# A nanobody against a streptococcal ThiS family protein

## The starting design and how it sat

The starting design was a nanobody of 118 residues, modelled against a ThiS family protein from Streptococcus. Every structure and binding effect described here was computed, so each is a prediction and none a measurement.

Target sequence: MKFKYLSKEVDYTTDNLESGINYLIEIDSEFKDTFLDKNGKLKWNCIIAKNGSILDFKRDNLAVVDIQPTDELFLMLQLSGG

Starting nanobody, numbered sequentially along its chain: QVQLQESGGGLVQAGGSLRLSCAASGTTFGIYVAGWYRQAPGKERELVAGINSGGGTDYADSVKSRFTISRDNAKNTVYLQMNSLKPEDTAVYYCAAYFIGLPDKAYWGQGTQVTVSS

Here is the predicted structure of the unmutated complex.
Amino acid sequence: MKFKYLSKEVDYTTDNLESGINYLIEIDSEFKDTFLDKNGKLKWNCIIAKNGSILDFKRDNLAVVDIQPTDELFLMLQLSGG
Amino acid sequence: QVQLQESGGGLVQAGGSLRLSCAASGTTFGIYVAGWYRQAPGKERELVAGINSGGGTDYADSVKSRFTISRDNAKNTVYLQMNSLKPEDTAVYYCAAYFIGLPDKAYWGQGTQVTVSS
Repeated sequence: MKFKYLSKEVDYTTDNLESGINYLIEIDSEFKDTFLDKNGKLKWNCIIAKNGSILDFKRDNLAVVDIQPTDELFLMLQLSGG
Repeated sequence: QVQLQESGGGLVQAGGSLRLSCAASGTTFGIYVAGWYRQAPGKERELVAGINSGGGTDYADSVKSRFTISRDNAKNTVYLQMNSLKPEDTAVYYCAAYFIGLPDKAYWGQGTQVTVSS
């Protein structure tokens, strides 16, 4: 699986979004500081595009997202504060 | 074609209330995250309120406790309830949204004028 964010690319073999997010948190403090809120959850305006289409996911239950090891996930913050 | 249509703007006296609506059409896909922005003449556009699919919200400090963002998923519509309006709330209000299952692209409404007289 390929994770894209902040002009970075990270490869990590998983079919589980929670596992992938936890890996990014562990290896990249910039990811953690940018995408997580005070409670350790993805920020309210975090969007994940799976293969170019917006993925429907719940911030507090990432383990029930249908993804495949061949997917490309692009993580972004959208509708940023003014 | 996916479109967002704002409504509910107008002229109101200070202390009054308005309710803005932002209705999505041209798609069966639900709104994933949406926001209300405003822009007064000569000023930068600013985020006023935002809401995600899980009900998480965020507000600009200038509108906290006075404005409430909400959504009706069955109607694919986002609302902004504006109470205790002040002359400094005068602006064109825009809605923007990202849709589940659609490309990573914001869709914008054309804006609705809100004018608060003293």

The binder's Val33, Leu47, Asn52 and Asp58 gathered around the target's Trp44, while its Tyr32 and Tyr98 lay across the target's Ile47. Tyr98 also reached the target's Gln78 and Leu79, and the CDR3 backbone hydrogen-bonded to that of the target's Ile54. Each variant was built on the best design so far, the current lead, and compared with it.

## CDR3 and the surroundings of the target's Trp44

We began with Y98M, I100W and D104K together. The binder's Tyr98 had hydrogen-bonded to the target's Gln78, Ile100 had rested on the target's Asp56, and Asp104 on its Ala49 and Met76. Here the changes kept predicted binding about steady, and the lead stayed. Trp100 and Lys104 reached the target's Ile54, and Lys104 bonded to its Gly52 backbone. Met98, however, lacked the bond to Gln78, and a backbone bond to Ile54 vanished, so gains and losses may have cancelled.

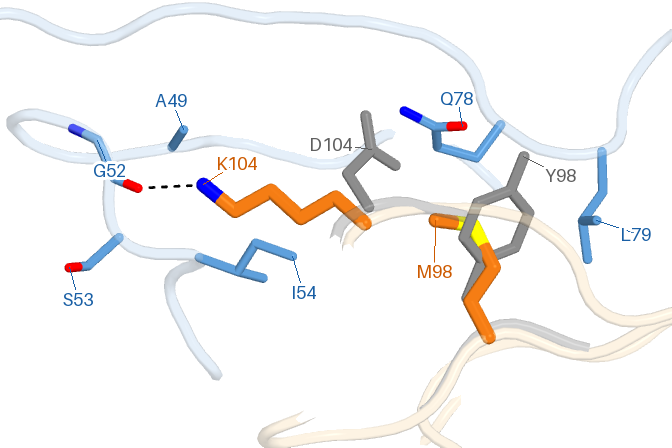
D104K and Y98M near the target's Gly52, Ile54, Gln78 and Leu79, with the old binder laid onto the new pose, old side chains gray, new ones orange and target residues blue. Dashes in these pictures mark polar contacts in a single prediction; the text goes by what most predictions agree on, which may be fewer bonds.

Next came L102F, at a binder leucine that bonded through its backbone to the target's Ile54. On this target, it was a probable impairment. The variant had no reliable pose. Phenylalanine has the same backbone, so the contacts offered no clear explanation.

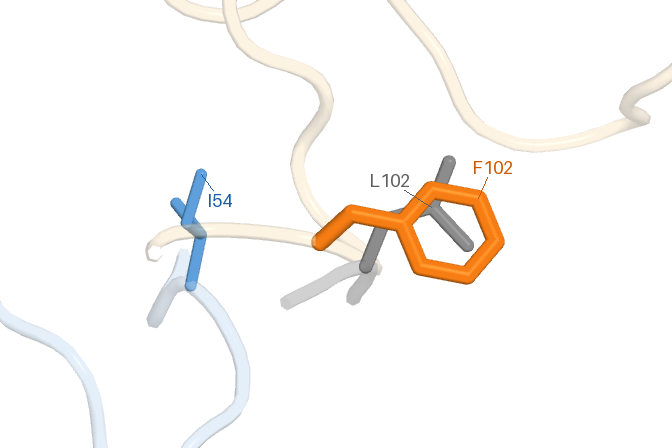
L102F beside the target's Ile54, laid onto the earlier design's pose.

N52F replaced a binder asparagine that lay against the target's Trp44 and hydrogen-bonded to its backbone. Introduced into this binder, it was a large predicted setback, and the model could not place the variant with confidence. A phenyl ring cannot supply that hydrogen bond and was probably too bulky as well.

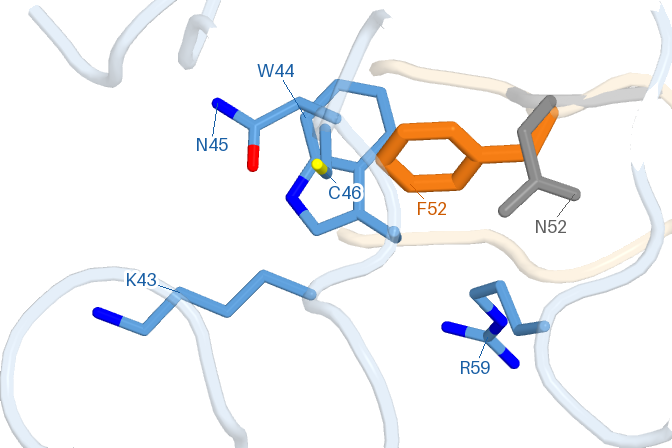
N52F near the target's Trp44 and Asn45, laid onto the earlier design's pose.

G50V, Y98L and L102Y came as a set. The binder's Gly50 had grazed the target's Trp44, Tyr98 had bonded to its Gln78, and Leu102 to its Ile54 backbone. The prediction read as strongly affinity-reducing, with no dependable pose. Crowding near Trp44 or the lost bond to Gln78 could have contributed, but no single change could be blamed.

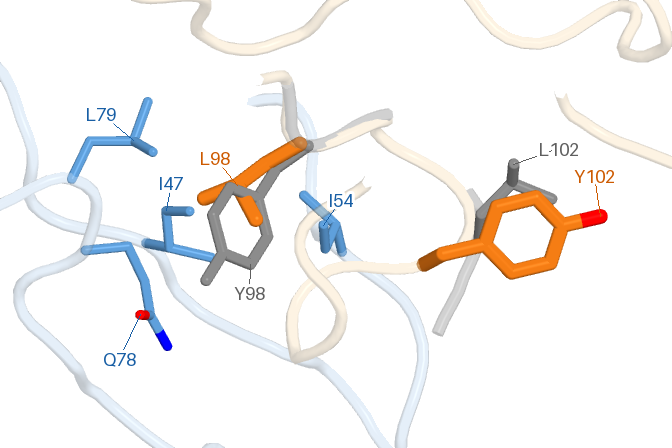
Y98L and L102Y near the target's Ile47, Ile54, Gln78 and Leu79, laid onto the earlier design's pose.

Y98E, on its own, replaced the binder ring that covered the target's Ile47, Gln78 and Leu79. So how did it compare with the current lead? It was predicted to bind more weakly, and its placement was uncertain. A carboxylate is costly to strip of water, and these uncharged neighbours probably offered little in return.

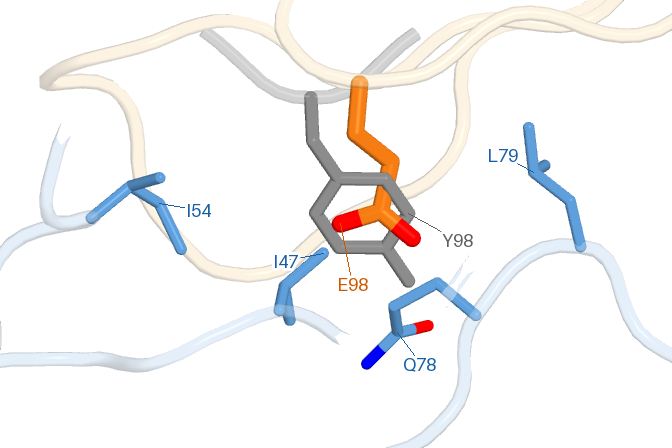
Y98E with the target's Ile47, Gln78 and Leu79.

Then came V33M, D58I and L102Q. The binder's Val33 had nestled among the target's Trp44, Ile47 and Leu79, Asp58 had leaned on Trp44, and Leu102 had bonded to the target's Ile54 backbone. This binder was a far weaker predicted hit, without a trustworthy pose. Methionine may have overfilled the valine's space, though the other changes could equally have been responsible.

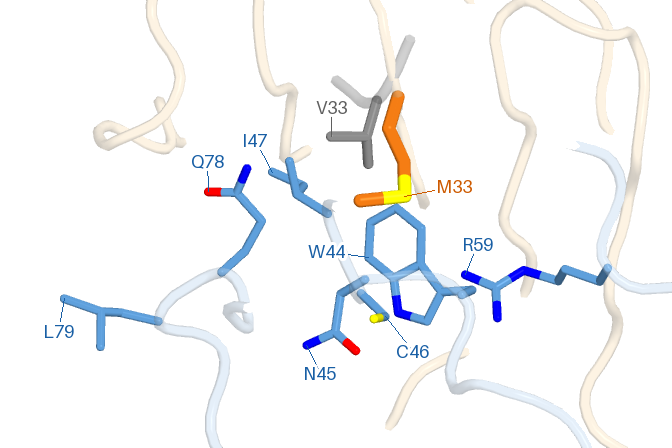
V33M among the target's Trp44, Ile47 and Leu79.

## CDR1 and the target's stretch from Ile54 to Arg59

The next variant combined Y32K, G56D and Y98Q. The binder's Tyr32 had touched the target's Ile47, Ile54 and Phe57, Gly56 had no lasting contact, and Tyr98 had spanned the target's Ile47, Gln78 and Leu79. Here the changes raised predicted binding, and the variant became the current lead.

The pose shifted. The binder's new Asp56 lay against the target's Lys58 and Arg59, bonding to the Arg59 backbone. Its Gln98 bonded to the target's Gln78 and Leu79 backbone, and its Lys32 touched Ile47 and Gln78. Some packing was lost, but the binder's Arg45 and Gly54 gained bonds to the target's Gly82 and Lys58, respectively. An acid beside basic residues and a neutral amide beside Gln78 both made chemical sense, although the credit belonged to the set.

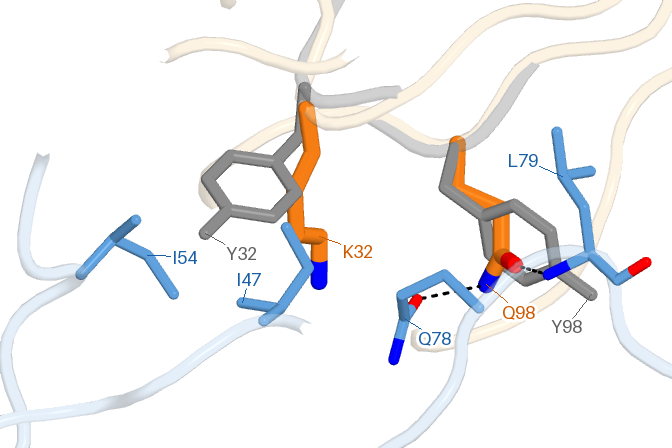
Y32K and Y98Q near the target's Ile47, Ile54, Gln78 and Leu79, with the old binder laid onto the new pose.

A34M and G35M enlarged small binder residues that only brushed the target's Trp44 and Leu79. On the target, the pair was a probable and severe impairment. No convincing pose emerged, perhaps because long side chains disturbed the nanobody's own packing or held the surfaces apart.

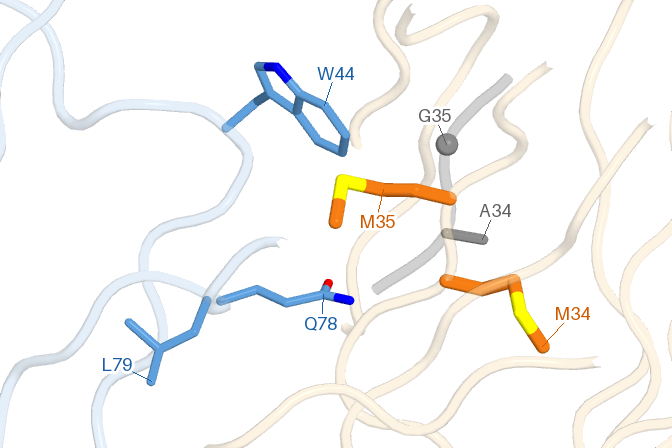
A34M and G35M near the target's Trp44, Gln78 and Leu79.

I100L altered a binder residue that had no persistent target contact in the shifted pose. In this binder it was predicted to be roughly neutral, and it was not kept. Leu100 did reach the target's Ile54, but that contact apparently added little.

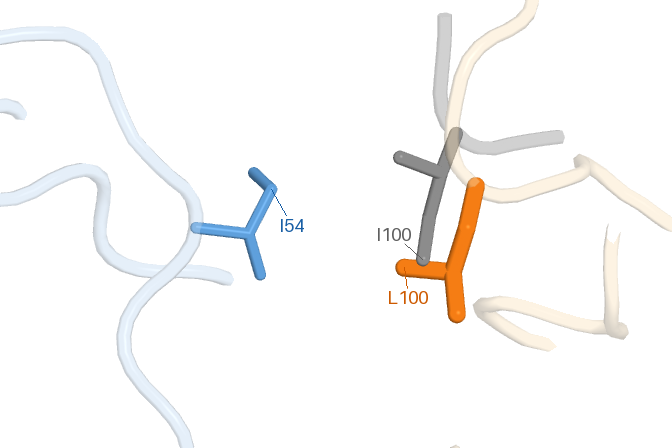
I100L beside the target's Ile54.

S53I replaced a binder serine that hydrogen-bonded to the target's Asp56. The prediction marked it as strongly affinity-enhancing, and it became the current lead. Ile53 packed against the target's Ile54 and Asp56. The binder's Lys32 also reached Ile54, while its Val33 traded the target's Ile47 for Asn45. Covering a hydrophobic side chain was probably worth more than a hydrogen bond that water could replace.

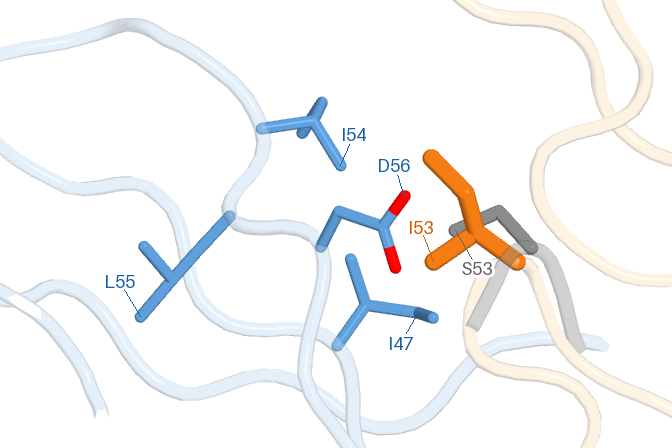
S53I with the target's Ile47, Ile54 and Asp56.

D56E lengthened the binder acid that rested on the target's Lys58 and Arg59. Set against the current lead, this variant was expected to bind more weakly. Glu56 kept those contacts and even added a salt bridge to Arg59, but among other rearrangements the binder's Ile53 lost touch with the target's Asp56. The extra length may have nudged CDR2 out of its best fit, so a new salt bridge did not guarantee a better design.

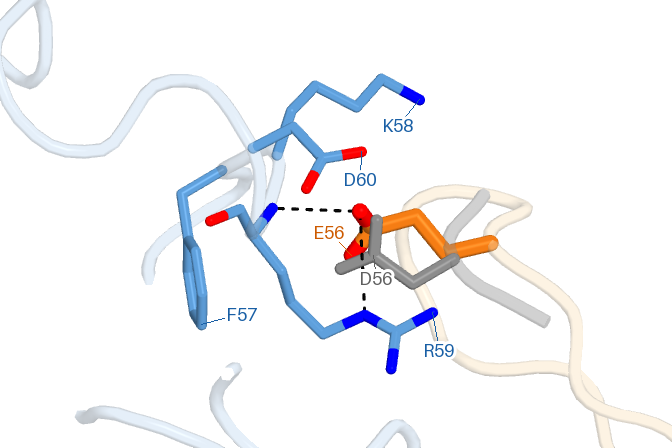
D56E beside the target's Lys58 and Arg59.

I100L then returned on the lead carrying Ile53, where the binder's Ile100 just skimmed the target's Ile54. The resulting binder was a comparable predicted hit, and the lead stood. Leucine again settled on Ile54, apparently to little effect.

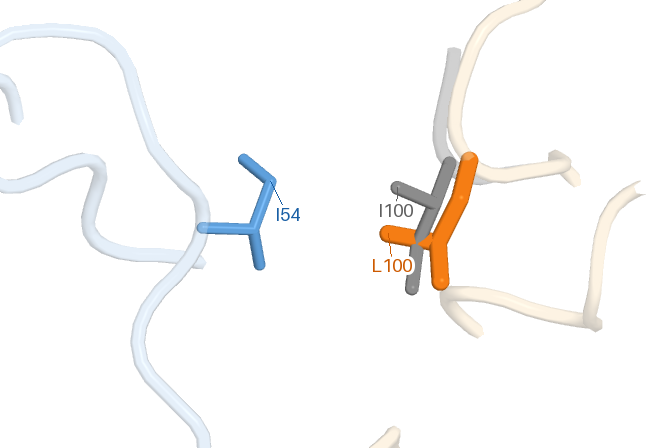
I100L next to the target's Ile54.

## CDR2 and its neighbours

I53P and D56G came together. The binder's Ile53 had covered the target's Ile54 and Asp56, and the binder's own Asp56 had met the target's Lys58 and Arg59. Here predicted binding fell sharply, and no pose could be trusted. Proline restricts a loop and glycine loosens it, and both changes removed side chains that had touched the target.

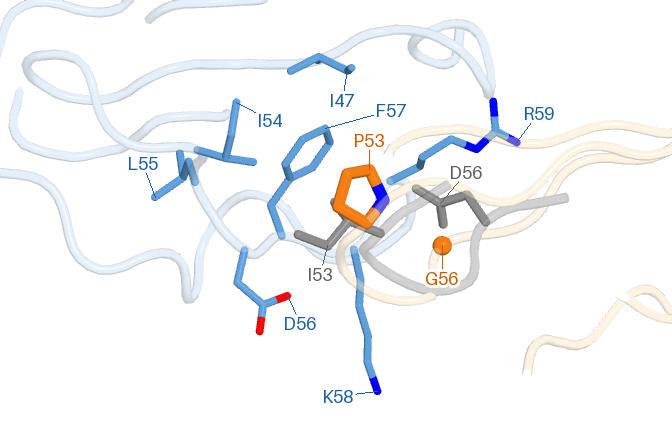
I53P and D56G along the target's Ile54, Asp56, Lys58 and Arg59.

D56G alone then removed the binder's side chain facing the target's Lys58 and Arg59. On the target, it was a probable impairment, and a large one, again with no secure pose. This change was therefore enough without the proline. The starting design had managed with glycine here, which suggested that the shifted pose had come to depend on the aspartate.

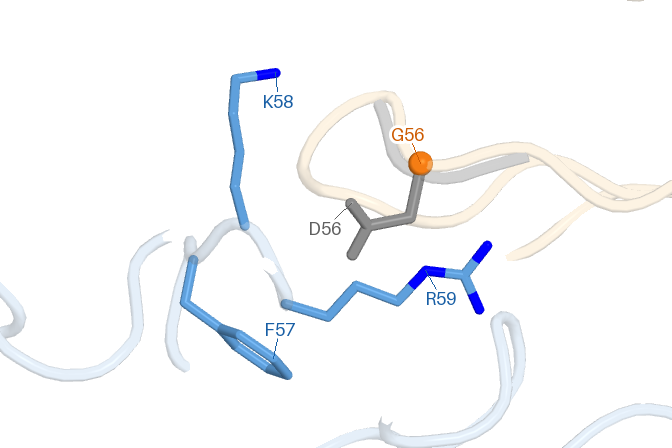
D56G near the target's Lys58 and Arg59, laid onto the earlier design's pose.

V33D, I51Y and N52D all fell near the target's Trp44. The binder's Val33 had packed against it and against Asn45, Gln78 and Leu79, Ile51 had scarcely reached it, and Asn52 had bonded to its backbone. Introduced together, they were a major predicted setback, leaving the placement unresolved. Burying acids in this largely hydrophobic patch was a plausible cause, though the tyrosine might have contributed.

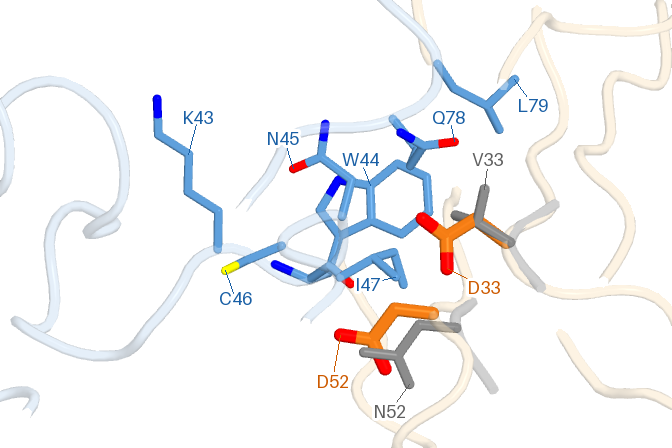
V33D and N52D near the target's Trp44, Asn45 and Leu79, laid onto the earlier design's pose.

I51P, T57L and Q98D followed. The binder's Ile51 had lightly touched the target's Trp44, the Thr57 backbone had bonded to its Arg59, and Gln98 to its Gln78 and Leu79. The set was computed to be strongly affinity-reducing and gave no credible pose. Proline may have distorted the start of CDR2, and the acid at position 98 recalled Y98E, but these effects could not be separated.

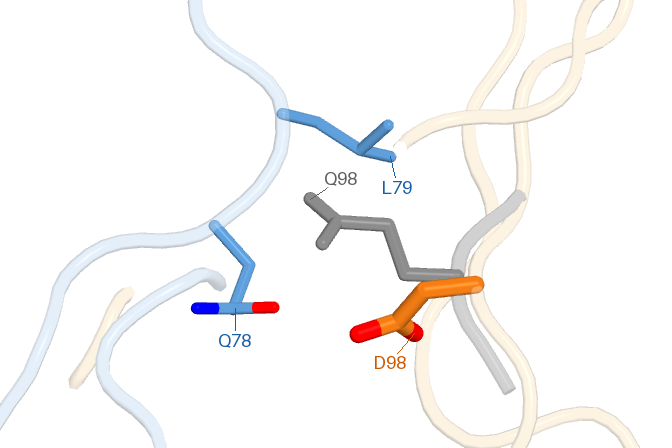
Q98D near the target's Gln78 and Leu79, laid onto the earlier design's pose.

G50E added a side chain where the binder's glycine made only glancing contact with the target's Trp44. Compared with the current lead, the variant was predicted to bind far more weakly, and its pose was uncertain. There was probably little room beside the tryptophan, especially for a charged group.

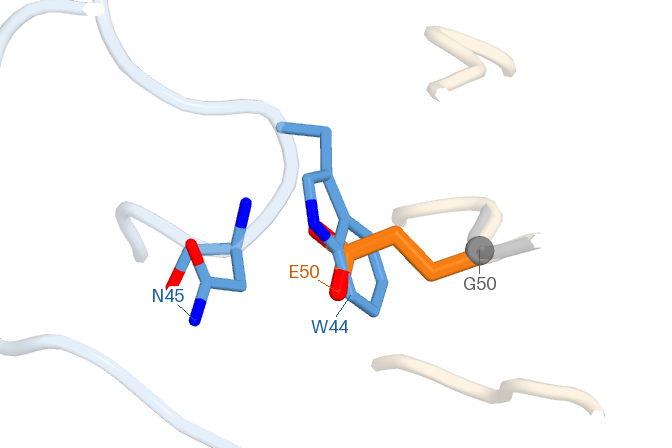
G50E near the target's Trp44 and Asn45, laid onto the earlier design's pose.

## CDR1 and CDR3 around the target's Ile54

K32F was paired with I100L. The binder's Lys32 had lain on the target's Ile47 and Ile54 and bonded to its Gln78, while Ile100 had only brushed Ile54. This binder was a stronger predicted hit and became the current lead. Phe32 gave up Gln78 but covered both isoleucines, and Leu100 packed on Ile54. Since I100L alone had been neutral on the same lead, the gain probably came from phenylalanine, which suits a hydrophobic surface better than lysine does.

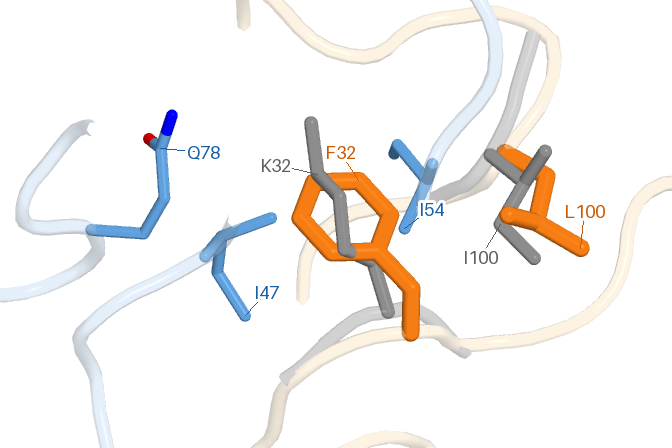
K32F and I100L with the target's Ile47, Ile54 and Gln78.

P103R replaced a binder proline that sat at the fringe of the target's Ile54 and Gln78. Here predicted binding held about steady, and the change was not kept. Arg103 leaned on Ile54 and bonded to the target's Gly52 backbone, but the added flexibility may have offset those contacts.

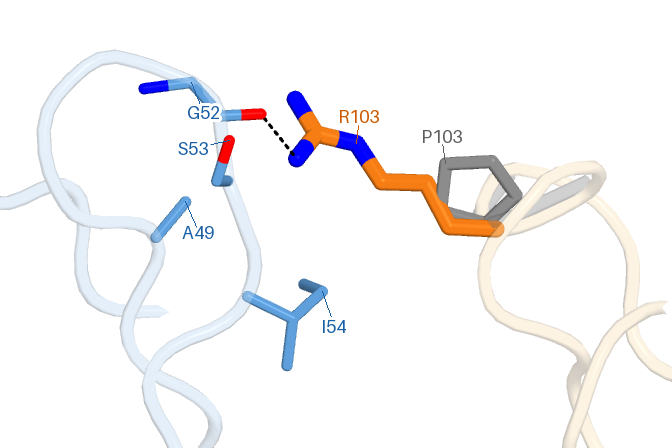
P103R near the target's Gly52 and Ile54.

## The whole interface

The best design overall was the variant that added K32F and I100L. It differed from the start by Y32F, S53I, G56D, Y98Q and I100L, was predicted to bind far better, and had a confidently modelled interface.

Final sequence: QVQLQESGGGLVQAGGSLRLSCAASGTTFGIFVAGWYRQAPGKERELVAGINIGGDTDYADSVKSRFTISRDNAKNTVYLQMNSLKPEDTAVYYCAAQFLGLPDKAYWGQGTQVTVSS

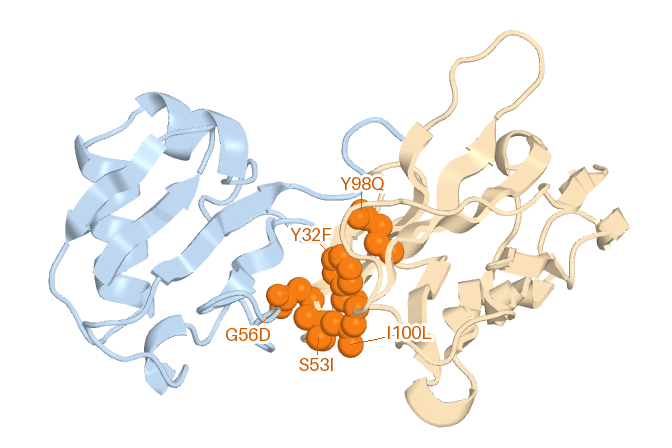
The final complex, with the target pale blue, the binder pale orange and side chains that differ from the start as orange spheres.

The predictions favored hydrophobic cover for the target's Ile47 and Ile54, provided by the binder's Phe32 and Ile53, with either leucine or isoleucine at position 100. Around the target's Trp44, they favored keeping the binder's compact Val33, its Gly50 and its hydrogen-bonding Asn52. The favored polar partners were a short acid at binder position 56, facing the target's Lys58 and Arg59, and a neutral glutamine at 98, facing its Gln78 and Leu79 backbone.

They argued against added bulk or charge beside the target's Trp44, against acids at binder position 98, and against lengthening or removing the binder's Asp56 side chain. Extra contacts from the binder's CDR3 to the target's Gly52 and Ile54 brought little predicted benefit on their own.